# Fitting a minibinder to a helical patch on an ArsR family regulator

A glutamate stands out from one helix of the target, a turn away from an arginine and beside a stretch of alanines and leucines. The target is an ArsR family transcriptional regulator from Methanomicrobiales, possibly a single domain of it, and the binder is an 89-residue miniprotein. All structures and outcomes here come from computation, and no affinity has been measured.

Target sequence: MSVCIIYHSETGTTRAVAELVAALIGTDLIEVKDLAGYSKLSMYLKGAPRAMQGKKADIEPAVIDVSGYDAVVVGTPVWAGNPTPAVNAAVAALVGIEGKAAVVFCTSGGAPGKTLETVKAMLADRGAVVRGAVAFTTRDVQKPEAVEALVNLVRPLVKTGQ

Starting binder: MTVEEMKAAVEEIAEHPGDPAAMVRGLIAISKELIADLEAEVKEEENEEIRAMKKRIIRGNKYIVALLRKKPDRIQSVILILRYSLSKL

Co-folded model of the target and the binder:
Amino acid sequence: MSVCIIYHSETGTTRAVAELVAALIGTDLIEVKDLAGYSKLSMYLKGAPRAMQGKKADIEPAVIDVSGYDAVVVGTPVWAGNPTPAVNAAVAALVGIEGKAAVVFCTSGGAPGKTLETVKAMLADRGAVVRGAVAFTTRDVQKPEAVEALVNLVRPLVKTGQ
Amino acid sequence: MTVEEMKAAVEEIAEHPGDPAAMVRGLIAISKELIADLEAEVKEEENEEIRAMKKRIIRGNKYIVALLRKKPDRIQSVILILRYSLSKL
Repeated sequence: MSVCIIYHSETGTTRAVAELVAALIGTDLIEVKDLAGYSKLSMYLKGAPRAMQGKKADIEPAVIDVSGYDAVVVGTPVWAGNPTPAVNAAVAALVGIEGKAAVVFCTSGGAPGKTLETVKAMLADRGAVVRGAVAFTTRDVQKPEAVEALVNLVRPLVKTGQ
Repeated sequence: MTVEEMKAAVEEIAEHPGDPAAMVRGLIAISKELIADLEAEVKEEENEEIRAMKKRIIRGNKYIVALLRKKPDRIQSVILILRYSLSKL
């Protein structure tokens, strides 16, 4: 395995995109769980303000060792135009990311804001080489053609054939 | 089932969610039939790009079957994978 997808998902949209890529290409998956736990209401009342402030959640797994991969993919929902606190924590928790290729994606019900830029900057600060980024709306995820851009960014990163 | 019939079946499940266990059984059945059809086609497929695409779809649908058996709440992911798979055929 040469690629790992690290993602946070509360409603399943980000998870579905990650699982599609893993199913078709054969990547590993690491779902990052925010230990706070959220309902729809608490995402708006607690999660979104924390995302706006750039906070880091307590997460499981607490350490994300990617030293055995050639590349990583980071997926996040968009909360108030930002990555989630779980993804902020996940990027900080990466071990072995320096020099690795990275691809970023996000899923949103509306405008993605600065989400992709923020995750790209965090990964670059950790020494990753960001190869590309794709934003999806919730509507886009329902259309197979819309996710093709991400599949095409990730497929060349896998060294073990098709 | 034809590819068009499989597409229609997936969309019926997506548009009219019912009993989750029945949805899981239906999605697994579609995936298994698609695997069987493509495994037969791959044996005869001379175009390397098309053969590789069919093999990726087989892999993705075997993933669906394993995923739903372990995590039956992944219906949203499975519908997306099936939509993608069928769109390539």

The binder's helices 3 and 4, and the loop between them, face two target helices, one carrying that glutamate, Glu19, and the other Glu148. Each round mutates the best design so far and is compared with it.

## The hydrophobic face of helix 4

In round 1, the I81V+K88M change is predicted to help binding. The binder's Ile81 rests on target Leu20 and Ala23, while the shorter valine reaches only Leu20. Farther along helix 4, Lys88 forms a salt bridge with target Glu148, which methionine merely grazes. These lost contacts do not explain the gain, but they suggest that the salt bridge is dispensable. Both mutations are carried forward.

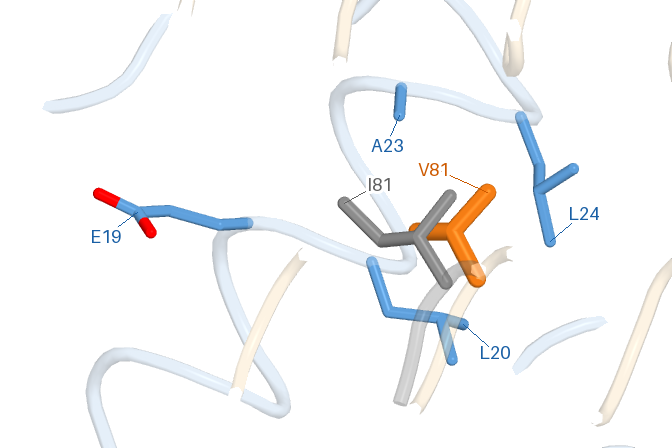
I81V beside target Leu20 and Ala23, with the old side chain gray, the new one orange and the target's residues blue. These views use one predicted model apiece and draw its polar contacts as dashes; some don't hold up in repeat predictions, and the text doesn't count them.

## The binder's arginines

Round 2's Y63L+R74W+R83I variant is expected to bind far less tightly than the best design so far. Before mutation, the binder's Tyr63 in helix 3 covers target Ala23, and Arg83 in helix 4 hydrogen-bonds to target Gln142. Arg74, in the loop, lies along target Arg15 despite their like charges and forms a salt bridge with Glu19. The hydrophobic replacements cannot supply that charge pairing, and no reliable pose emerges to show which mutation matters most.

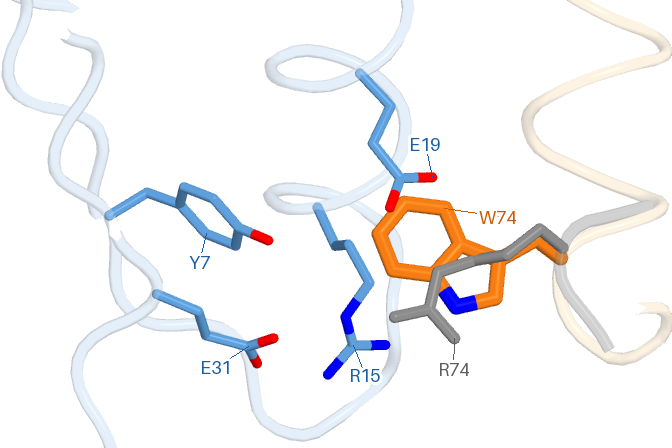
R74W near target Arg15 and Glu19, with the variant laid onto the earlier design's pose.

The R56D+R83Q variant of round 3 binds worse, according to the prediction. Aspartate in helix 3 turns the like-charge contact between binder Arg56 and target Arg155 into a salt bridge, which looks attractive. However, Arg56's packing is lost, and Gln83 leans on target Pro144 instead of bonding to Gln142. Either loss might outweigh an exposed charge pair, for which water competes.

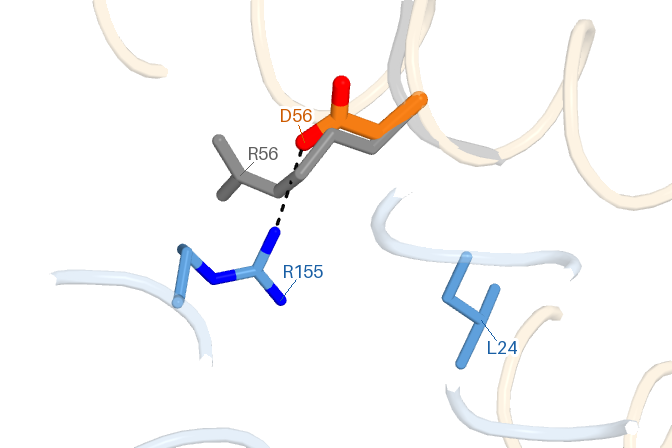
R56D beside target Leu24 and Arg155.

## Helix 3 and the neighboring loop

In round 4, the I35V+G60A variant performs better in the model than the best design so far. The binder's Gly60 only brushes target Ala23 and Leu24, whereas alanine's methyl group settles against both. Binder Leu67 also gains contact with Glu19, though Arg56 loses its packing and Arg83 its hydrogen bond. Filling a small hydrophobic gap may help, but I35V, in helix 2 and without steady target contact, could contribute indirectly. Both mutations are kept.

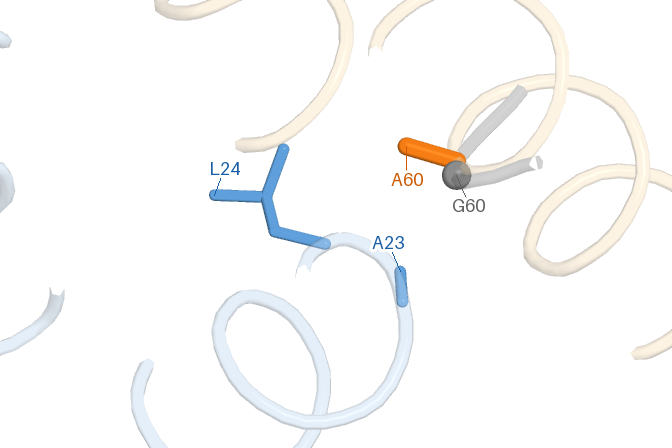
G60A facing target Ala23 and Leu24.

Round 5's L67K+R74S makes the predicted interaction much weaker. Lys67 in helix 3 keeps leucine's contact with target Glu19 and adds a salt bridge. Ser74 hydrogen-bonds to the same glutamate but gives up arginine's salt bridge and its contact with target Arg15. Supplying the positive charge from another position apparently does not compensate.

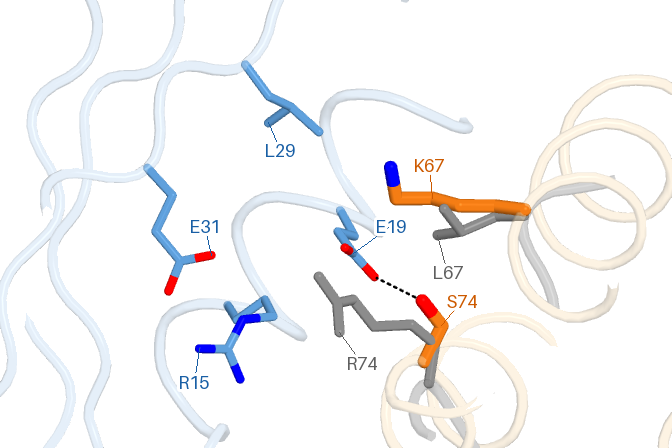
R74S and L67K around target Arg15 and Glu19.

In round 6, the A60L+R83F change is computed to hurt binding badly. Leu60 touches target Leu20 and Ala23 rather than Ala23 and Leu24, while Phe83 stays against target Gln142. The binder's Gln76 trades its contact with target Ala16 for a hydrogen bond to the Thr13 backbone, and binder Leu67 and Ser77 stop packing against Glu19. One reading is that leucine is too large and shifts the helices.

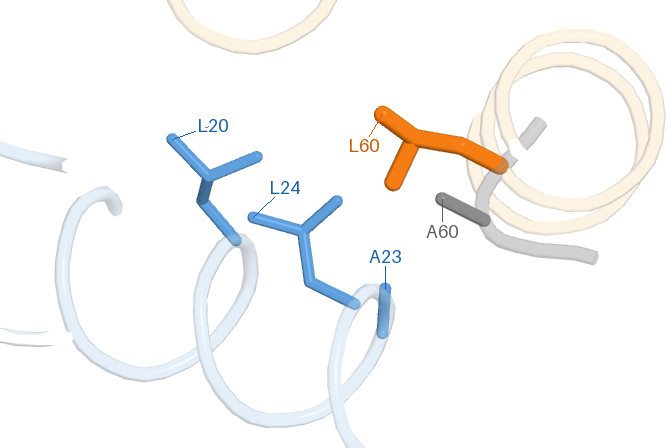
A60L against target Leu20, Ala23 and Leu24.

The A60L+R74Y variant of round 7 should, by prediction, bind far less tightly. It replaces the small methyl group facing target Ala23 and Leu24 and removes the charge paired with Glu19. The model cannot place this binder with confidence, so crowding and lost charge remain only plausible causes.

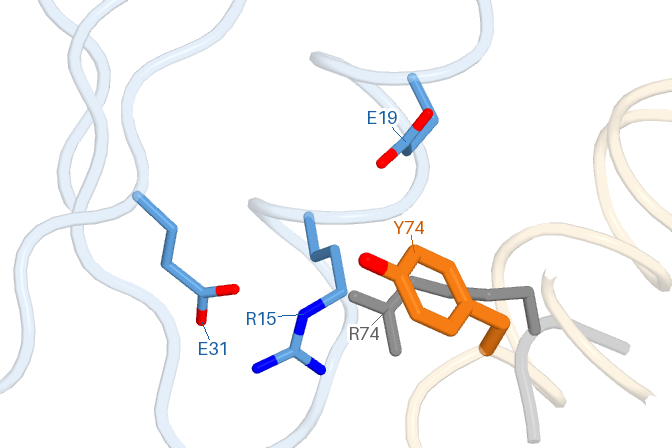
R74Y near target Arg15 and Glu19.

Round 8's R74K+R83W variant is modelled as binding much worse. Lys74 preserves the salt bridge to target Glu19 but no longer lies against Arg15. Trp83 keeps contact with target Gln142 and adds a hydrogen bond to its backbone. Arginine's broad, flat tip may offer something beyond charge at position 74, although the bulky tryptophan could equally be responsible.

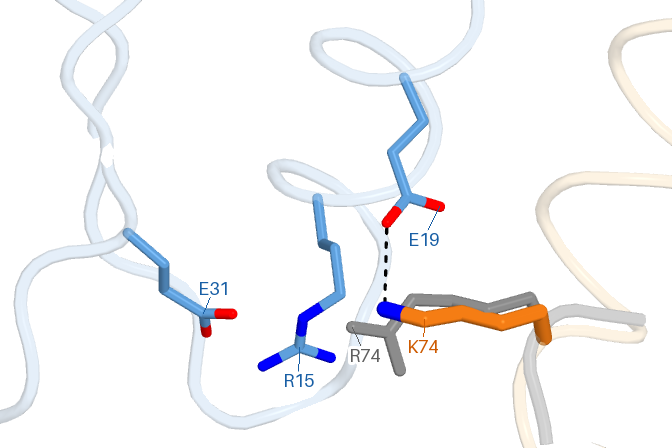
R74K beside target Arg15 and Glu19.

## Packing along the two binder helices

In round 9, the Y63A+L80W variant performs far worse computationally than the best design so far. Ala63 still touches target Ala23, with much less surface than tyrosine. In helix 4, Leu80 sits between target Ala16 and Val141, and tryptophan extends to Val17 and Gln142 as well. Binder Ser77 meanwhile loses contact with Ala16, hinting that the larger ring props the helix away.

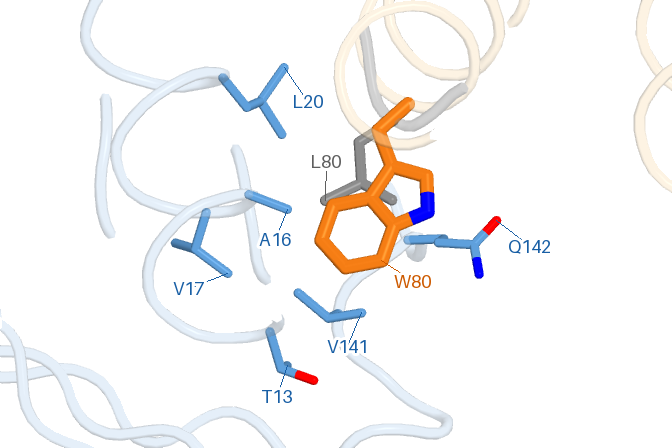
L80W among target Ala16, Val17, Val141 and Gln142.

Round 10's Y84F+S87T makes the modelled interaction weaker. The binder's Tyr84 lies against target Leu24, Val147 and Glu148 and hydrogen-bonds to the glutamate. Phenylalanine also reaches target Leu20 and Pro144 but lacks the hydroxyl, while Thr87 touches Pro144 just as serine does. The hydroxyl may suit this partly polar spot, or threonine's branching may suit the helix less well.

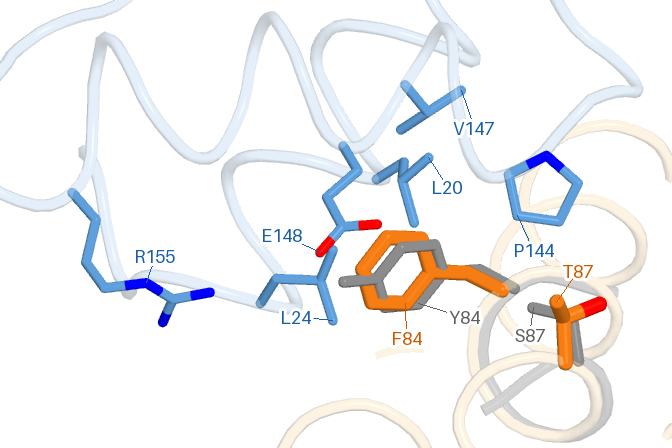
Y84F and S87T near target Leu24, Pro144 and Glu148.

## The approach to Glu19 and the binder's interior

In round 11, the R74Y+Q76F change is predicted to hurt binding. The binder adopts a different pose. Tyr74 leaves target Arg15 and Glu19 for Ala16, Leu20, Val141 and Gln142, and position 76, early in helix 4, moves from target Ala16 to Pro144. The rings find hydrophobic surface, but seemingly not enough to replace the original arrangement.

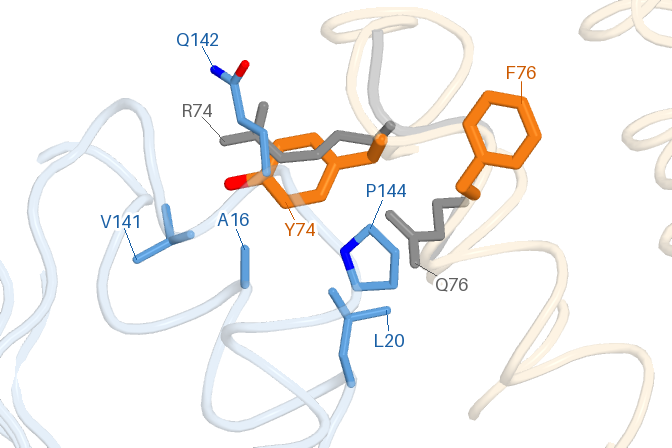
R74Y and Q76F near target Leu20, Val141 and Pro144, with the old binder laid onto the new pose.

Round 12's A60F+S77M variant is expected to bind far less tightly. Ser77 in helix 4 fits against target Ala16 and Glu19 and hydrogen-bonds to the glutamate, a bond methionine cannot reproduce. Phenylalanine likewise adds bulk where Ala60 meets target Ala23 and Leu24. No dependable pose results, which is consistent with crowding at either spot.

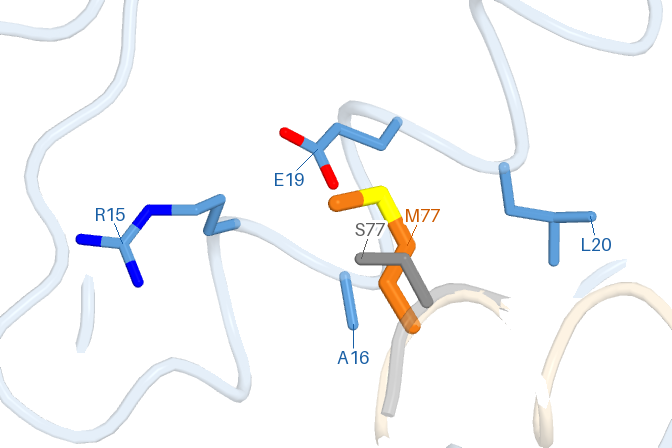
S77M near target Ala16 and Glu19, with the variant laid onto the earlier design's pose.

The K43E+A60G+V78G variant of round 13 binds better, the model predicts. Position 43 in helix 2 and position 78 in helix 4 have no steady target contact before or after, and the restored Gly60 again only skims target Ala23 and Leu24. Binder Arg56 regains its packing on Arg155, Arg83 its hydrogen bond to Gln142, and Tyr84 reaches target Val151. Tyr84's hydrogen bond and Leu67's contact with Glu19 disappear.

The binder may be settling slightly differently, though no single mutation can take the credit. Evidently neither Ala60 nor that tyrosine bond is essential. All three mutations are carried forward.

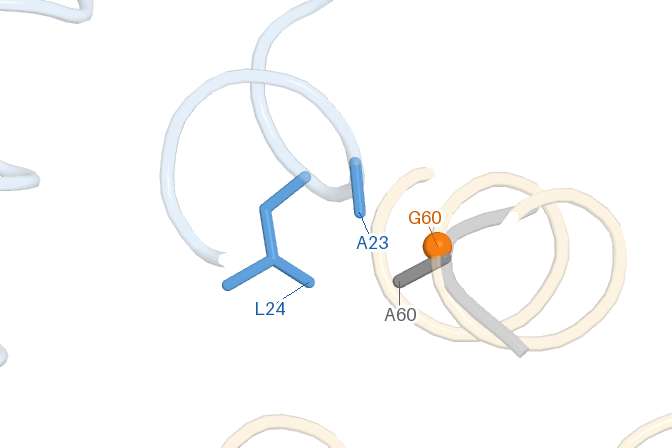
A60G facing target Ala23 and Leu24.

In round 14, the R74Y+S77T+S87N variant performs far worse in the prediction than the best design so far. Tyr74 and Thr77 both touch target Glu19, but the salt bridge and hydrogen bond to it are gone. Asn87 keeps serine's contact with target Pro144, and binder Tyr84 bonds to Glu148 again. Simply touching Glu19 appears to be a poor substitute for satisfying its carboxylate.

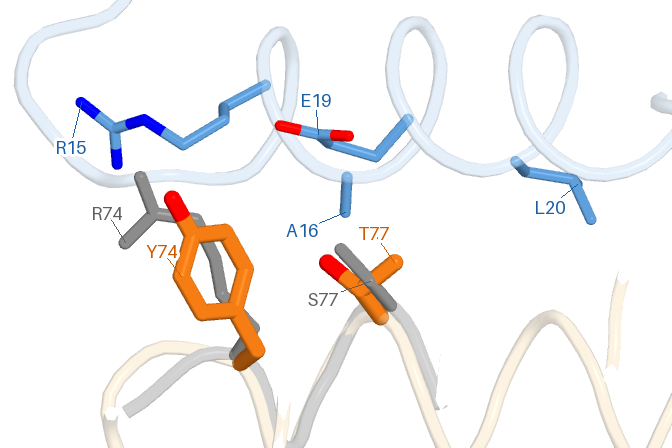
S77T and R74Y around target Arg15, Ala16 and Glu19.

Round 15's R74D+S77D makes the computed interaction much weaker. Both binder side chains that bond to target Glu19 become negatively charged, and the model finds no convincing pose. Repulsion from the glutamate is a likely reason, even with target Arg15 nearby.

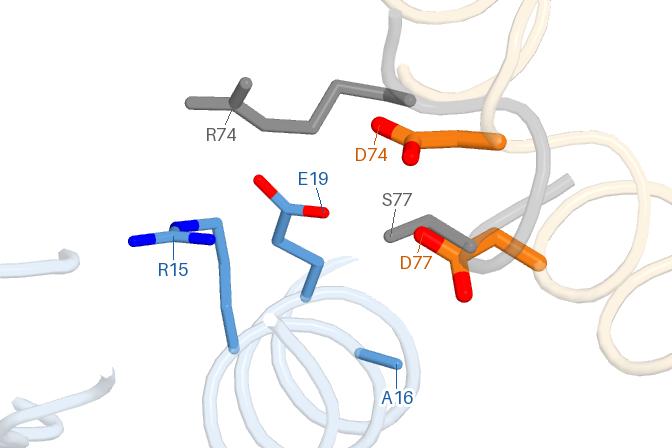
S77D and R74D near target Arg15 and Glu19.

## What this target wants from a binder

The best design overall comes from round 13 and carries I35V+K43E+V78G+I81V+K88M. It has a confidently modelled interface and is predicted to bind far better than the starting design.

Final binder: MTVEEMKAAVEEIAEHPGDPAAMVRGLIAISKELVADLEAEVEEEENEEIRAMKKRIIRGNKYIVALLRKKPDRIQSGILVLRYSLSML

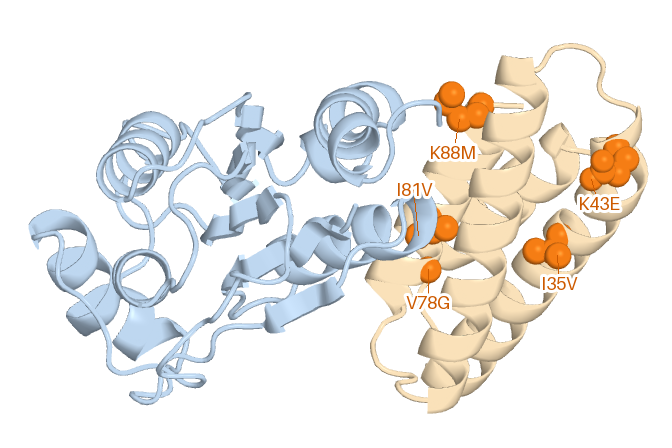
The final complex, with the target pale blue, the binder pale orange and side chains that differ from the start as orange spheres.

The predictions favor arginine at binder position 74 and a small hydrogen-bond donor, serine, at 77, both directed at target Glu19. Every variant replacing either fares worse, though always with other mutations present. Opposite target Ala23 and Leu24, they favor glycine or alanine at position 60, with Tyr63 covering Ala23.

Along helix 4, the favored design uses moderate hydrophobic side chains: Leu80 against target Ala16 and Val141, and Val81 against Leu20. Binder Tyr84 spans target Leu24, Pro144, Glu148 and Val151. Around the edge, binder Gln76 meets Ala16, Arg83 bonds to Gln142, Ser87 touches Pro144, Met88 rests on Glu148, and Arg56 lies along Arg155.

The predictions discourage acidic side chains facing Glu19, bulk at binder positions 60, 77 and 80, and hydrophobic replacements for Arg74 or Arg83. Throughout, close fit appears to count for more than extra salt bridges or wider contact.